Mutating a nanobody against a PLAT domain-containing protein

The target is a PLAT domain-containing protein from Synergistaceae: MILEKDLIFCEGKELSGGDAATDVIDLVKGGDAIGDEMYFVGVCSAAGAGGTSAVFSLETSDASDFSTKKALYRSDEVTLAELTAGKKLFAVRVPRGCKRYLRGYIDVTGTFTAGKVDMFLVEGDHHSYEDL

The starting nanobody, numbered sequentially along its chain, is: QVQLVESGGSLVQPGGSLRLSCAASGRTLRILVMGWFRQAPGKEREFVAAINLFFGDTNYADSAKGRFTLSRDNTKNTVYLQMNSLKPDDTAVYYCAASRKMSLEFDDGEYTYWGQGTQVTVSS

The predicted pose of the binder on its target:
Amino acid sequence: MILEKDLIFCEGKELSGGDAATDVIDLVKGGDAIGDEMYFVGVCSAAGAGGTSAVFSLETSDASDFSTKKALYRSDEVTLAELTAGKKLFAVRVPRGCKRYLRGYIDVTGTFTAGKVDMFLVEGDHHSYEDL
Amino acid sequence: QVQLVESGGSLVQPGGSLRLSCAASGRTLRILVMGWFRQAPGKEREFVAAINLFFGDTNYADSAKGRFTLSRDNTKNTVYLQMNSLKPDDTAVYYCAASRKMSLEFDDGEYTYWGQGTQVTVSS
Repeated sequence: MILEKDLIFCEGKELSGGDAATDVIDLVKGGDAIGDEMYFVGVCSAAGAGGTSAVFSLETSDASDFSTKKALYRSDEVTLAELTAGKKLFAVRVPRGCKRYLRGYIDVTGTFTAGKVDMFLVEGDHHSYEDL
Repeated sequence: QVQLVESGGSLVQPGGSLRLSCAASGRTLRILVMGWFRQAPGKEREFVAAINLFFGDTNYADSAKGRFTLSRDNTKNTVYLQMNSLKPDDTAVYYCAASRKMSLEFDDGEYTYWGQGTQVTVSS
């Protein structure tokens, strides 16, 4: 099943690279089946330096090159002070409306000289309405 | 690629207290839940407590509620189980476990990584 619980958009992606897309995840069967038990998660894997802030998005498209794209989620602004190693930056349930392809996207403000983030999908085994 | 190391197991008298630690190392950024299980001789491994490292919520087995407190230090990738009012029935090997799922799980089959265990013995 392509919807593995450890689907990775990026590991150690450098903020010094500026505004950038992550790797693409191909859902194959489309997005409506993914939204019930999947989370989009971002963590800071190395402390930021030099920049001001970053915003992280989950994008979807019917085209693998993202020529037609839609943002499903956009984080709050994550400040330089919040970009510390090990920090859990966001975790959100994947919204309805996923197309075939998903990717993360990073918008930076300022010029980062250091900082790395990991972004990935994870499965929850219980529906949020059951709250185990 | 993730290692869990328990410490703090000891012999204590009934009514005593003990603090267990579990330190995670390796590729720990993908760990979202950490918990404790225990296994007494001749019994099945049972859930004790778990904490979500992202949201901070906890869950406890009925046998632990009111006596045990699970806490975390994300800067050290460590969780702590404070055990108070210990009873002989608490005697077991206590195992740290970690999950890459978002949900707090009671079923030990849902935990990917396990520590070696630390012995807790409560006897007069």

All structures and binding outcomes here are computed predictions, not measurements.

Problem. What happens when the binder takes F54D in CDR2 and L104N in CDR3?

Solution. The mutant ranks lower, and the starting design remains the running best. F54 lies against target V41, K88, F90 and A91, while L104 has no steady partner. The mutant cannot be placed reliably, but a charged aspartate probably suits that largely nonpolar patch poorly.

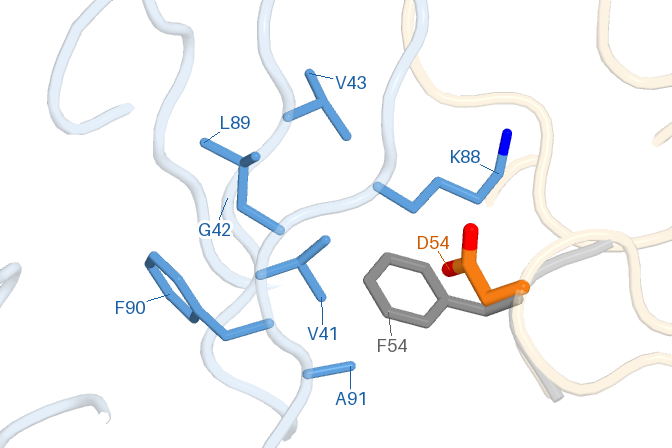
F54D overlaid on the earlier pose near target V41, K88, F90 and A91, with the old side chain gray, the new one orange and target residues blue. In every panel, a dashed line is a polar contact in that particular model; only those that persist from model to model count as bonds in the text.

Problem. How does the binder fare with R100I and S103T, both in CDR3?

Solution. Predicted binding is improved, and this mutant becomes the running best. Position 100 gives up a salt bridge to target D6 and only grazes E4 and V122, while position 103 loses its hydrogen bond to the target's D125 backbone. In exchange, binder K101 meets target E123, and binder M102 gains a backbone hydrogen bond with D125. A better-seated loop may outweigh the losses.

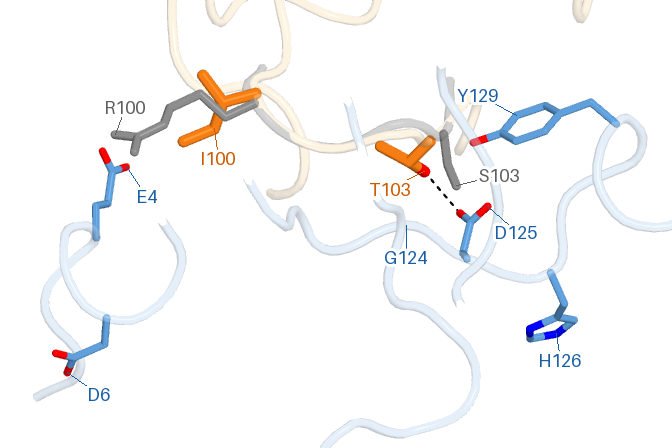
S103T and R100I, with target E4, D6 and D125.

Problem. What do L32F in CDR1 and E105D in CDR3 do?

Solution. The pair is predicted to be beneficial and is carried forward. Where L32 touched only target V122, the phenylalanine also reaches V41, K88 and F120. The shorter D105 no longer holds a negative charge near target D125. Binder T103 gains a hydrogen bond to the D125 backbone as M102 loses its own, and binder L53 and F54 let go of target K88 and V41, respectively. Fuller packing, less repulsion or both could explain the gain.

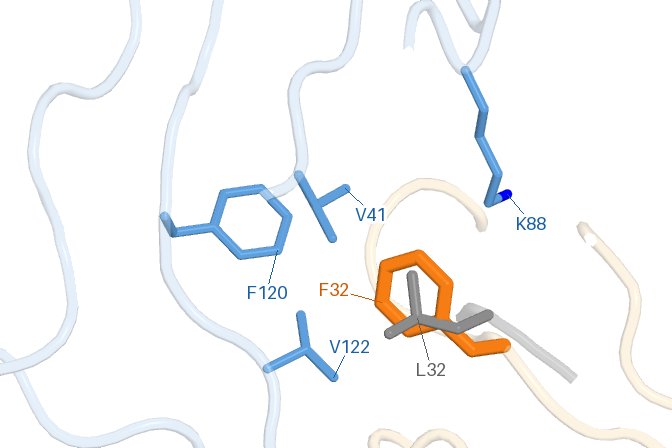
L32F among target V41, K88, F120 and V122.

Problem. Where does a mutant with R30Y in CDR1 and L104V in CDR3 rank?

Solution. It ranks about level with the running best and is not kept. R30 forms salt bridges with target E11 and D118 and rests on F120. Tyrosine keeps F120, adds L3 and hydrogen-bonds to D118, while V104 only skims target D125 and Y129. Among other changes, binder F55 and D57 lose target H126, so gains and losses may cancel.

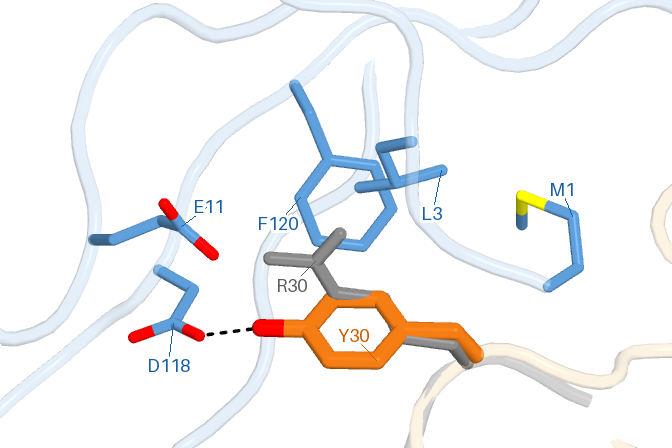
R30Y beside target L3, E11, D118 and F120.

Problem. What about R30F in CDR1 with T103R in CDR3?

Solution. Predicted binding is reduced, so the running best stands. F30 lies against target M1, L3 and F120 but offers nothing polar to replace the salt bridges. R103 leans on target D125 without threonine's hydrogen bond to its backbone. Either loss of polar contact could be responsible.

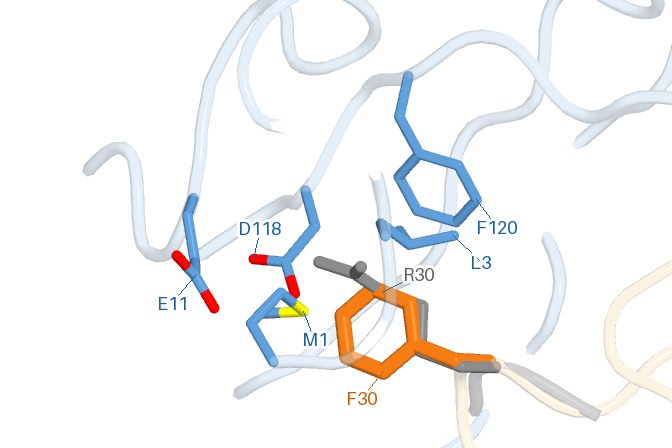
R30F beside target M1, L3, D118 and F120.

Problem. Suppose R30Y comes with T112E in CDR3. What follows?

Solution. This mutant ranks far higher and becomes the running best. In place of arginine's salt bridges, Y30 nestles against target I2, L3, D118 and F120 and hydrogen-bonds to D118. The backbone of binder I31 also gains a hydrogen bond to target K88. A ring with a polar tip seems well matched to a greasy patch with an acidic rim. Yet R30Y was neutral alongside L104V, so it cannot take sole credit. Position 112 has no steady contact before or after, leaving its part unexplained.

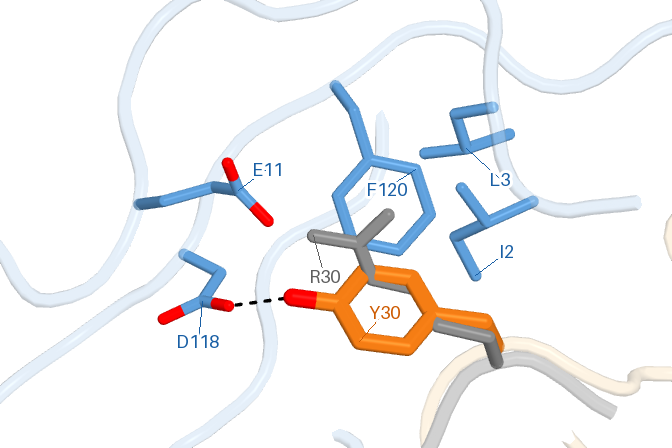
R30Y with target I2, L3, E11, D118 and F120.

Problem. How does the design respond to M102Q and D105G in CDR3?

Solution. The pair is predicted to be strongly deleterious and is dropped. M102 sits against target Y39, V122 and G124 and pairs its backbone with E123, whereas D105 has no stable partner. No trustworthy pose emerges for the mutant. Glutamine may be too polar for methionine's site, and glycine may loosen the loop.

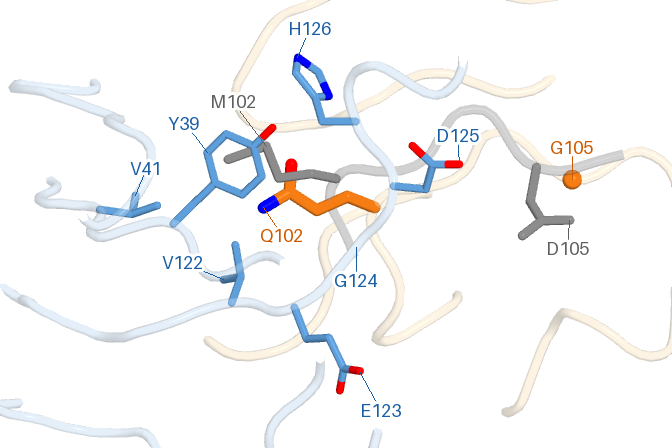
M102Q and D105G, with target Y39, V122, E123 and D125.

Problem. What is the effect of R27K in CDR1 and K101N in CDR3?

Solution. The mutant ranks lower and is set aside. R27 touches target I2 and forms a salt bridge with E11, but lysine, despite its equal charge, merely brushes M1. N101 keeps the contact with target E123, and binder Y30 picks up M1. The visible loss is at 27, suggesting that arginine's reach matters, though K101N may contribute.

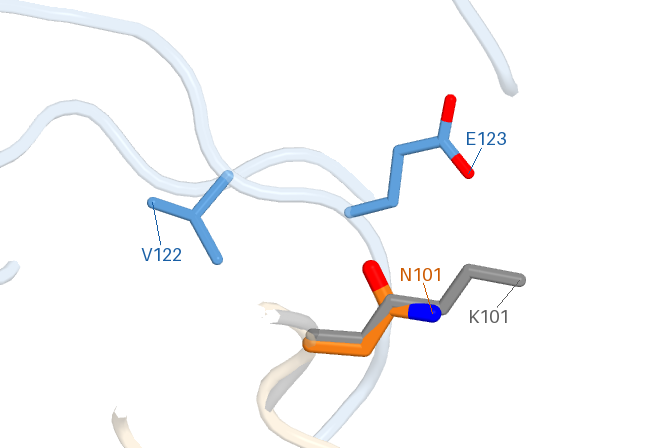
K101N next to target V122 and E123.

Problem. What comes of F55I in CDR2 together with T103S in CDR3?

Solution. Predicted binding is greatly reduced, and neither mutation is kept. In the running best, F55 contacts target Y39, A91 and H126, and T103 hydrogen-bonds to the D125 backbone. The mutant's placement is uncertain. Serine made that same bond in the starting design, so suspicion falls more on the missing aromatic ring.

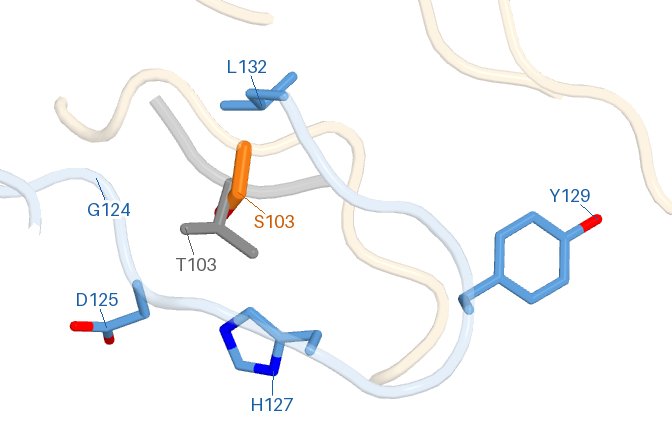
T103S near target G124, D125, H127 and Y129.

Problem. How do I100R and L104F, both in CDR3, compare with the running best?

Solution. They rank far lower and are discarded. I100 only grazes target V122, and the restored arginine does not recover its salt bridge with D6. L104 lightly touches the target's stretch from D125 to Y129, where phenylalanine finds no steady hold. The binder shifts, parting its F55 and D57 from target H126 and its N59 from Y129. Extra bulk at either position may unseat it.

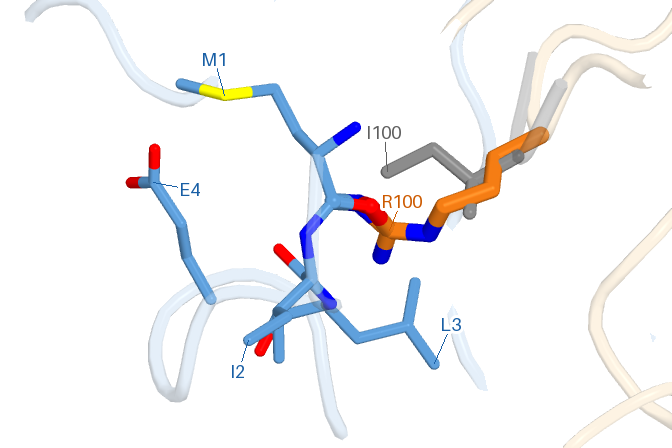
I100R with target M1, I2, L3 and E4.

Problem. What if the CDR3 neighbours change together, as T103N and L104A?

Solution. The result is predicted to be strongly deleterious, and the running best stays. N103 trades the bond to the target's D125 backbone for hydrogen bonds with E37, Y39 and G124, while A104 just brushes G124. The pose moves: binder K101 reaches target H126, but F55 and D57 lose it, and binder Y30 no longer presses on D118. The new bonds apparently come at the expense of the wider fit.

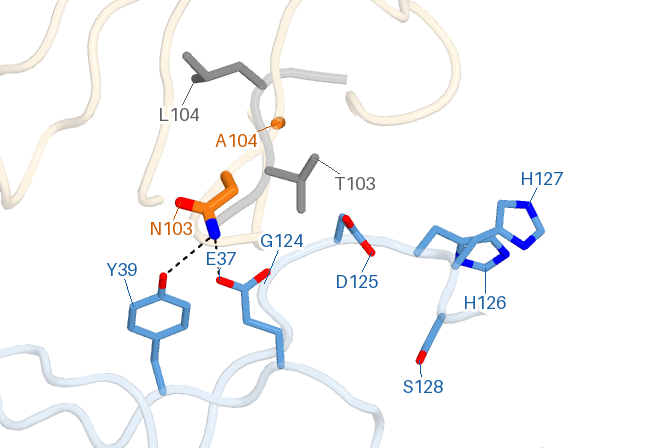
T103N and L104A, with target E37, Y39, G124 and D125.

Problem. Where do T28D in CDR1 and N52V in CDR2 take the design?

Solution. It ranks far lower, so both are left behind. The backbone of T28 hydrogen-bonds to target K88, which D28 scarcely touches. N52 only skims target H126, whereas V52 settles against Y129, as do binder F55 and M102. Binder L29 gains a backbone bond to K88 but loses target S45, and F55 leaves Y39 and H126. Gathering around Y129 seems a poor substitute for those contacts.

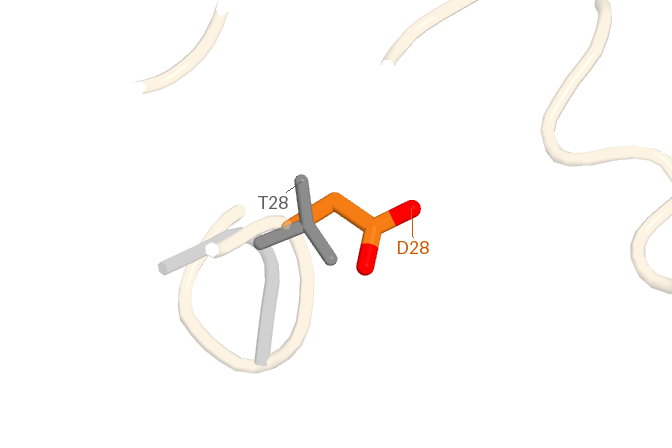
T28D, with no target residue close enough to be drawn.

Problem. What should we expect from Y30Q in CDR1 and F54H in CDR2?

Solution. Predicted binding is sharply reduced, and the mutant is rejected. It replaces both the tyrosine on target I2, L3, D118 and F120 and the phenylalanine on K88, F90 and A91. With no dependable pose, the new contacts are unknown, but more polar side chains plausibly cover these patches less well.

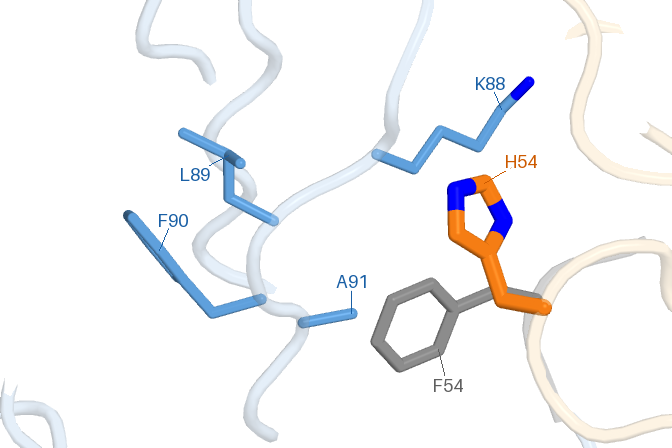
F54H overlaid on the earlier pose, with target K88, L89, F90 and A91.

Problem. How does the binder do with two new tyrosines, F32Y in CDR1 and K101Y in CDR3?

Solution. It ranks far below the running best, which is retained. Y32 keeps target F120 and V122 but loses V41 and K88. Y101 extends from target E123 to D125 and H126, hydrogen-bonding to the histidine. In the altered pose, binder F54 and T103 gain contacts, but F55 and D57 lose H126 and Y30 stops resting on D118. The hydroxyl at 32 may suit its nonpolar site poorly, or Y101 may displace CDR2.

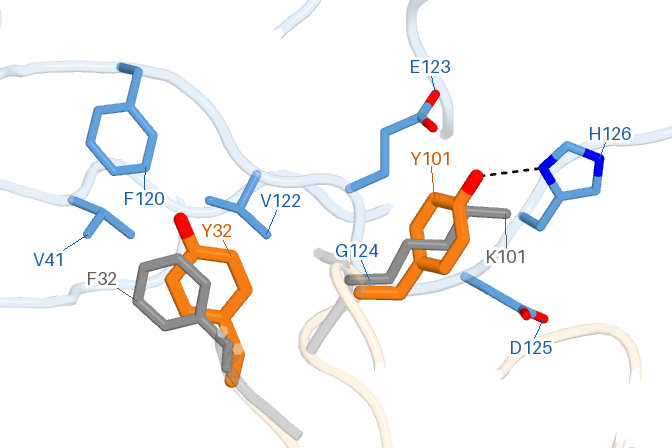
K101Y and F32Y, with target V41, F120, V122, E123 and H126.

Problem. What results from D57H in CDR2 and F106W in CDR3?

Solution. These mutations are predicted to be highly deleterious and are not adopted. D57 hydrogen-bonds to target H126 and F106 lies against Y129, but neither replacement holds a steady contact. As the binder shifts, its F55 and N59 also lose H126 and Y129, and its D105 approaches the like-charged target D125. Releasing the target's C-terminal loop is a likely cause.

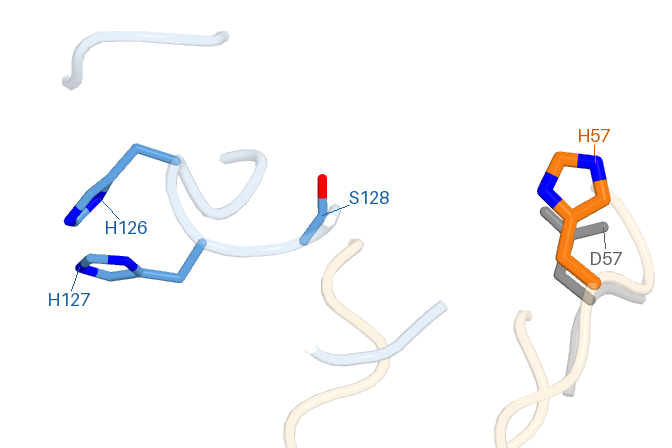
D57H near target H126, H127 and S128.

Problem. What do R27Y and Y30V, both in CDR1, bring about?

Solution. Predicted binding is much reduced, leaving the running best in place. Y27 forfeits target I2 and the E11 salt bridge, and hardly reaches D118. V30 retains target I2 and L3 but loses F120 and D118, hydrogen bond included. The mutant probably suffers from leaving both acidic residues without their partners.

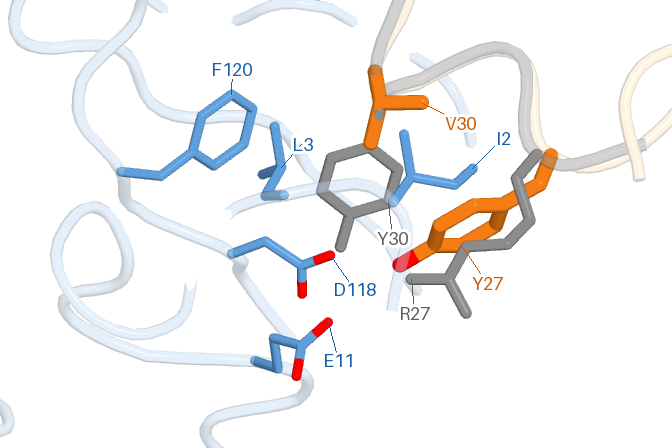
Y30V and R27Y, with target I2, L3, E11, D118 and F120.

The best design overall carries R30Y, L32F, R100I, S103T, E105D and T112E, ranks far higher than the start and has a confidently predicted interface: QVQLVESGGSLVQPGGSLRLSCAASGRTLYIFVMGWFRQAPGKEREFVAAINLFFGDTNYADSAKGRFTLSRDNTKNTVYLQMNSLKPDDTAVYYCAASIKMTLDFDDGEYEYWGQGTQVTVSS

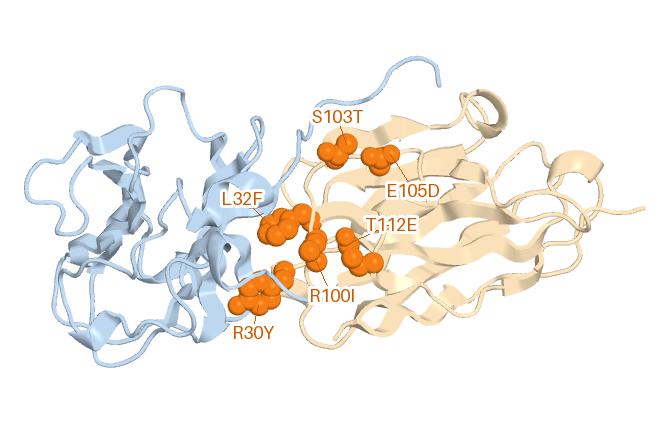
The final complex, with the target pale blue, the binder pale orange and side chains that differ from the start as orange spheres.

What, then, does this target want? Mutations came in pairs, so preferences at single positions are inferences. In CDR1, the predictions favor arginine at 27 for target E11, tyrosine at 30 to cover I2, L3 and F120 while bonding to D118, and phenylalanine at 32 for V41, K88, F120 and V122. In CDR2, they favor phenylalanines at 54 and 55 around target F90, A91 and Y39, and aspartate at 57 for H126. In CDR3, they favor methionine at 102 against target Y39 and V122, a small hydroxyl-bearing residue at 103 for the D125 backbone, and phenylalanine at 106 for Y129.

The predictions disfavor polar replacements at binder positions 32, 54 and 102, loss of the rings at 30 and 55, and negative charge close to target D125. They also repeatedly disfavor mutants that shift the binder and pull CDR2 off target H126, even when new hydrogen bonds form elsewhere.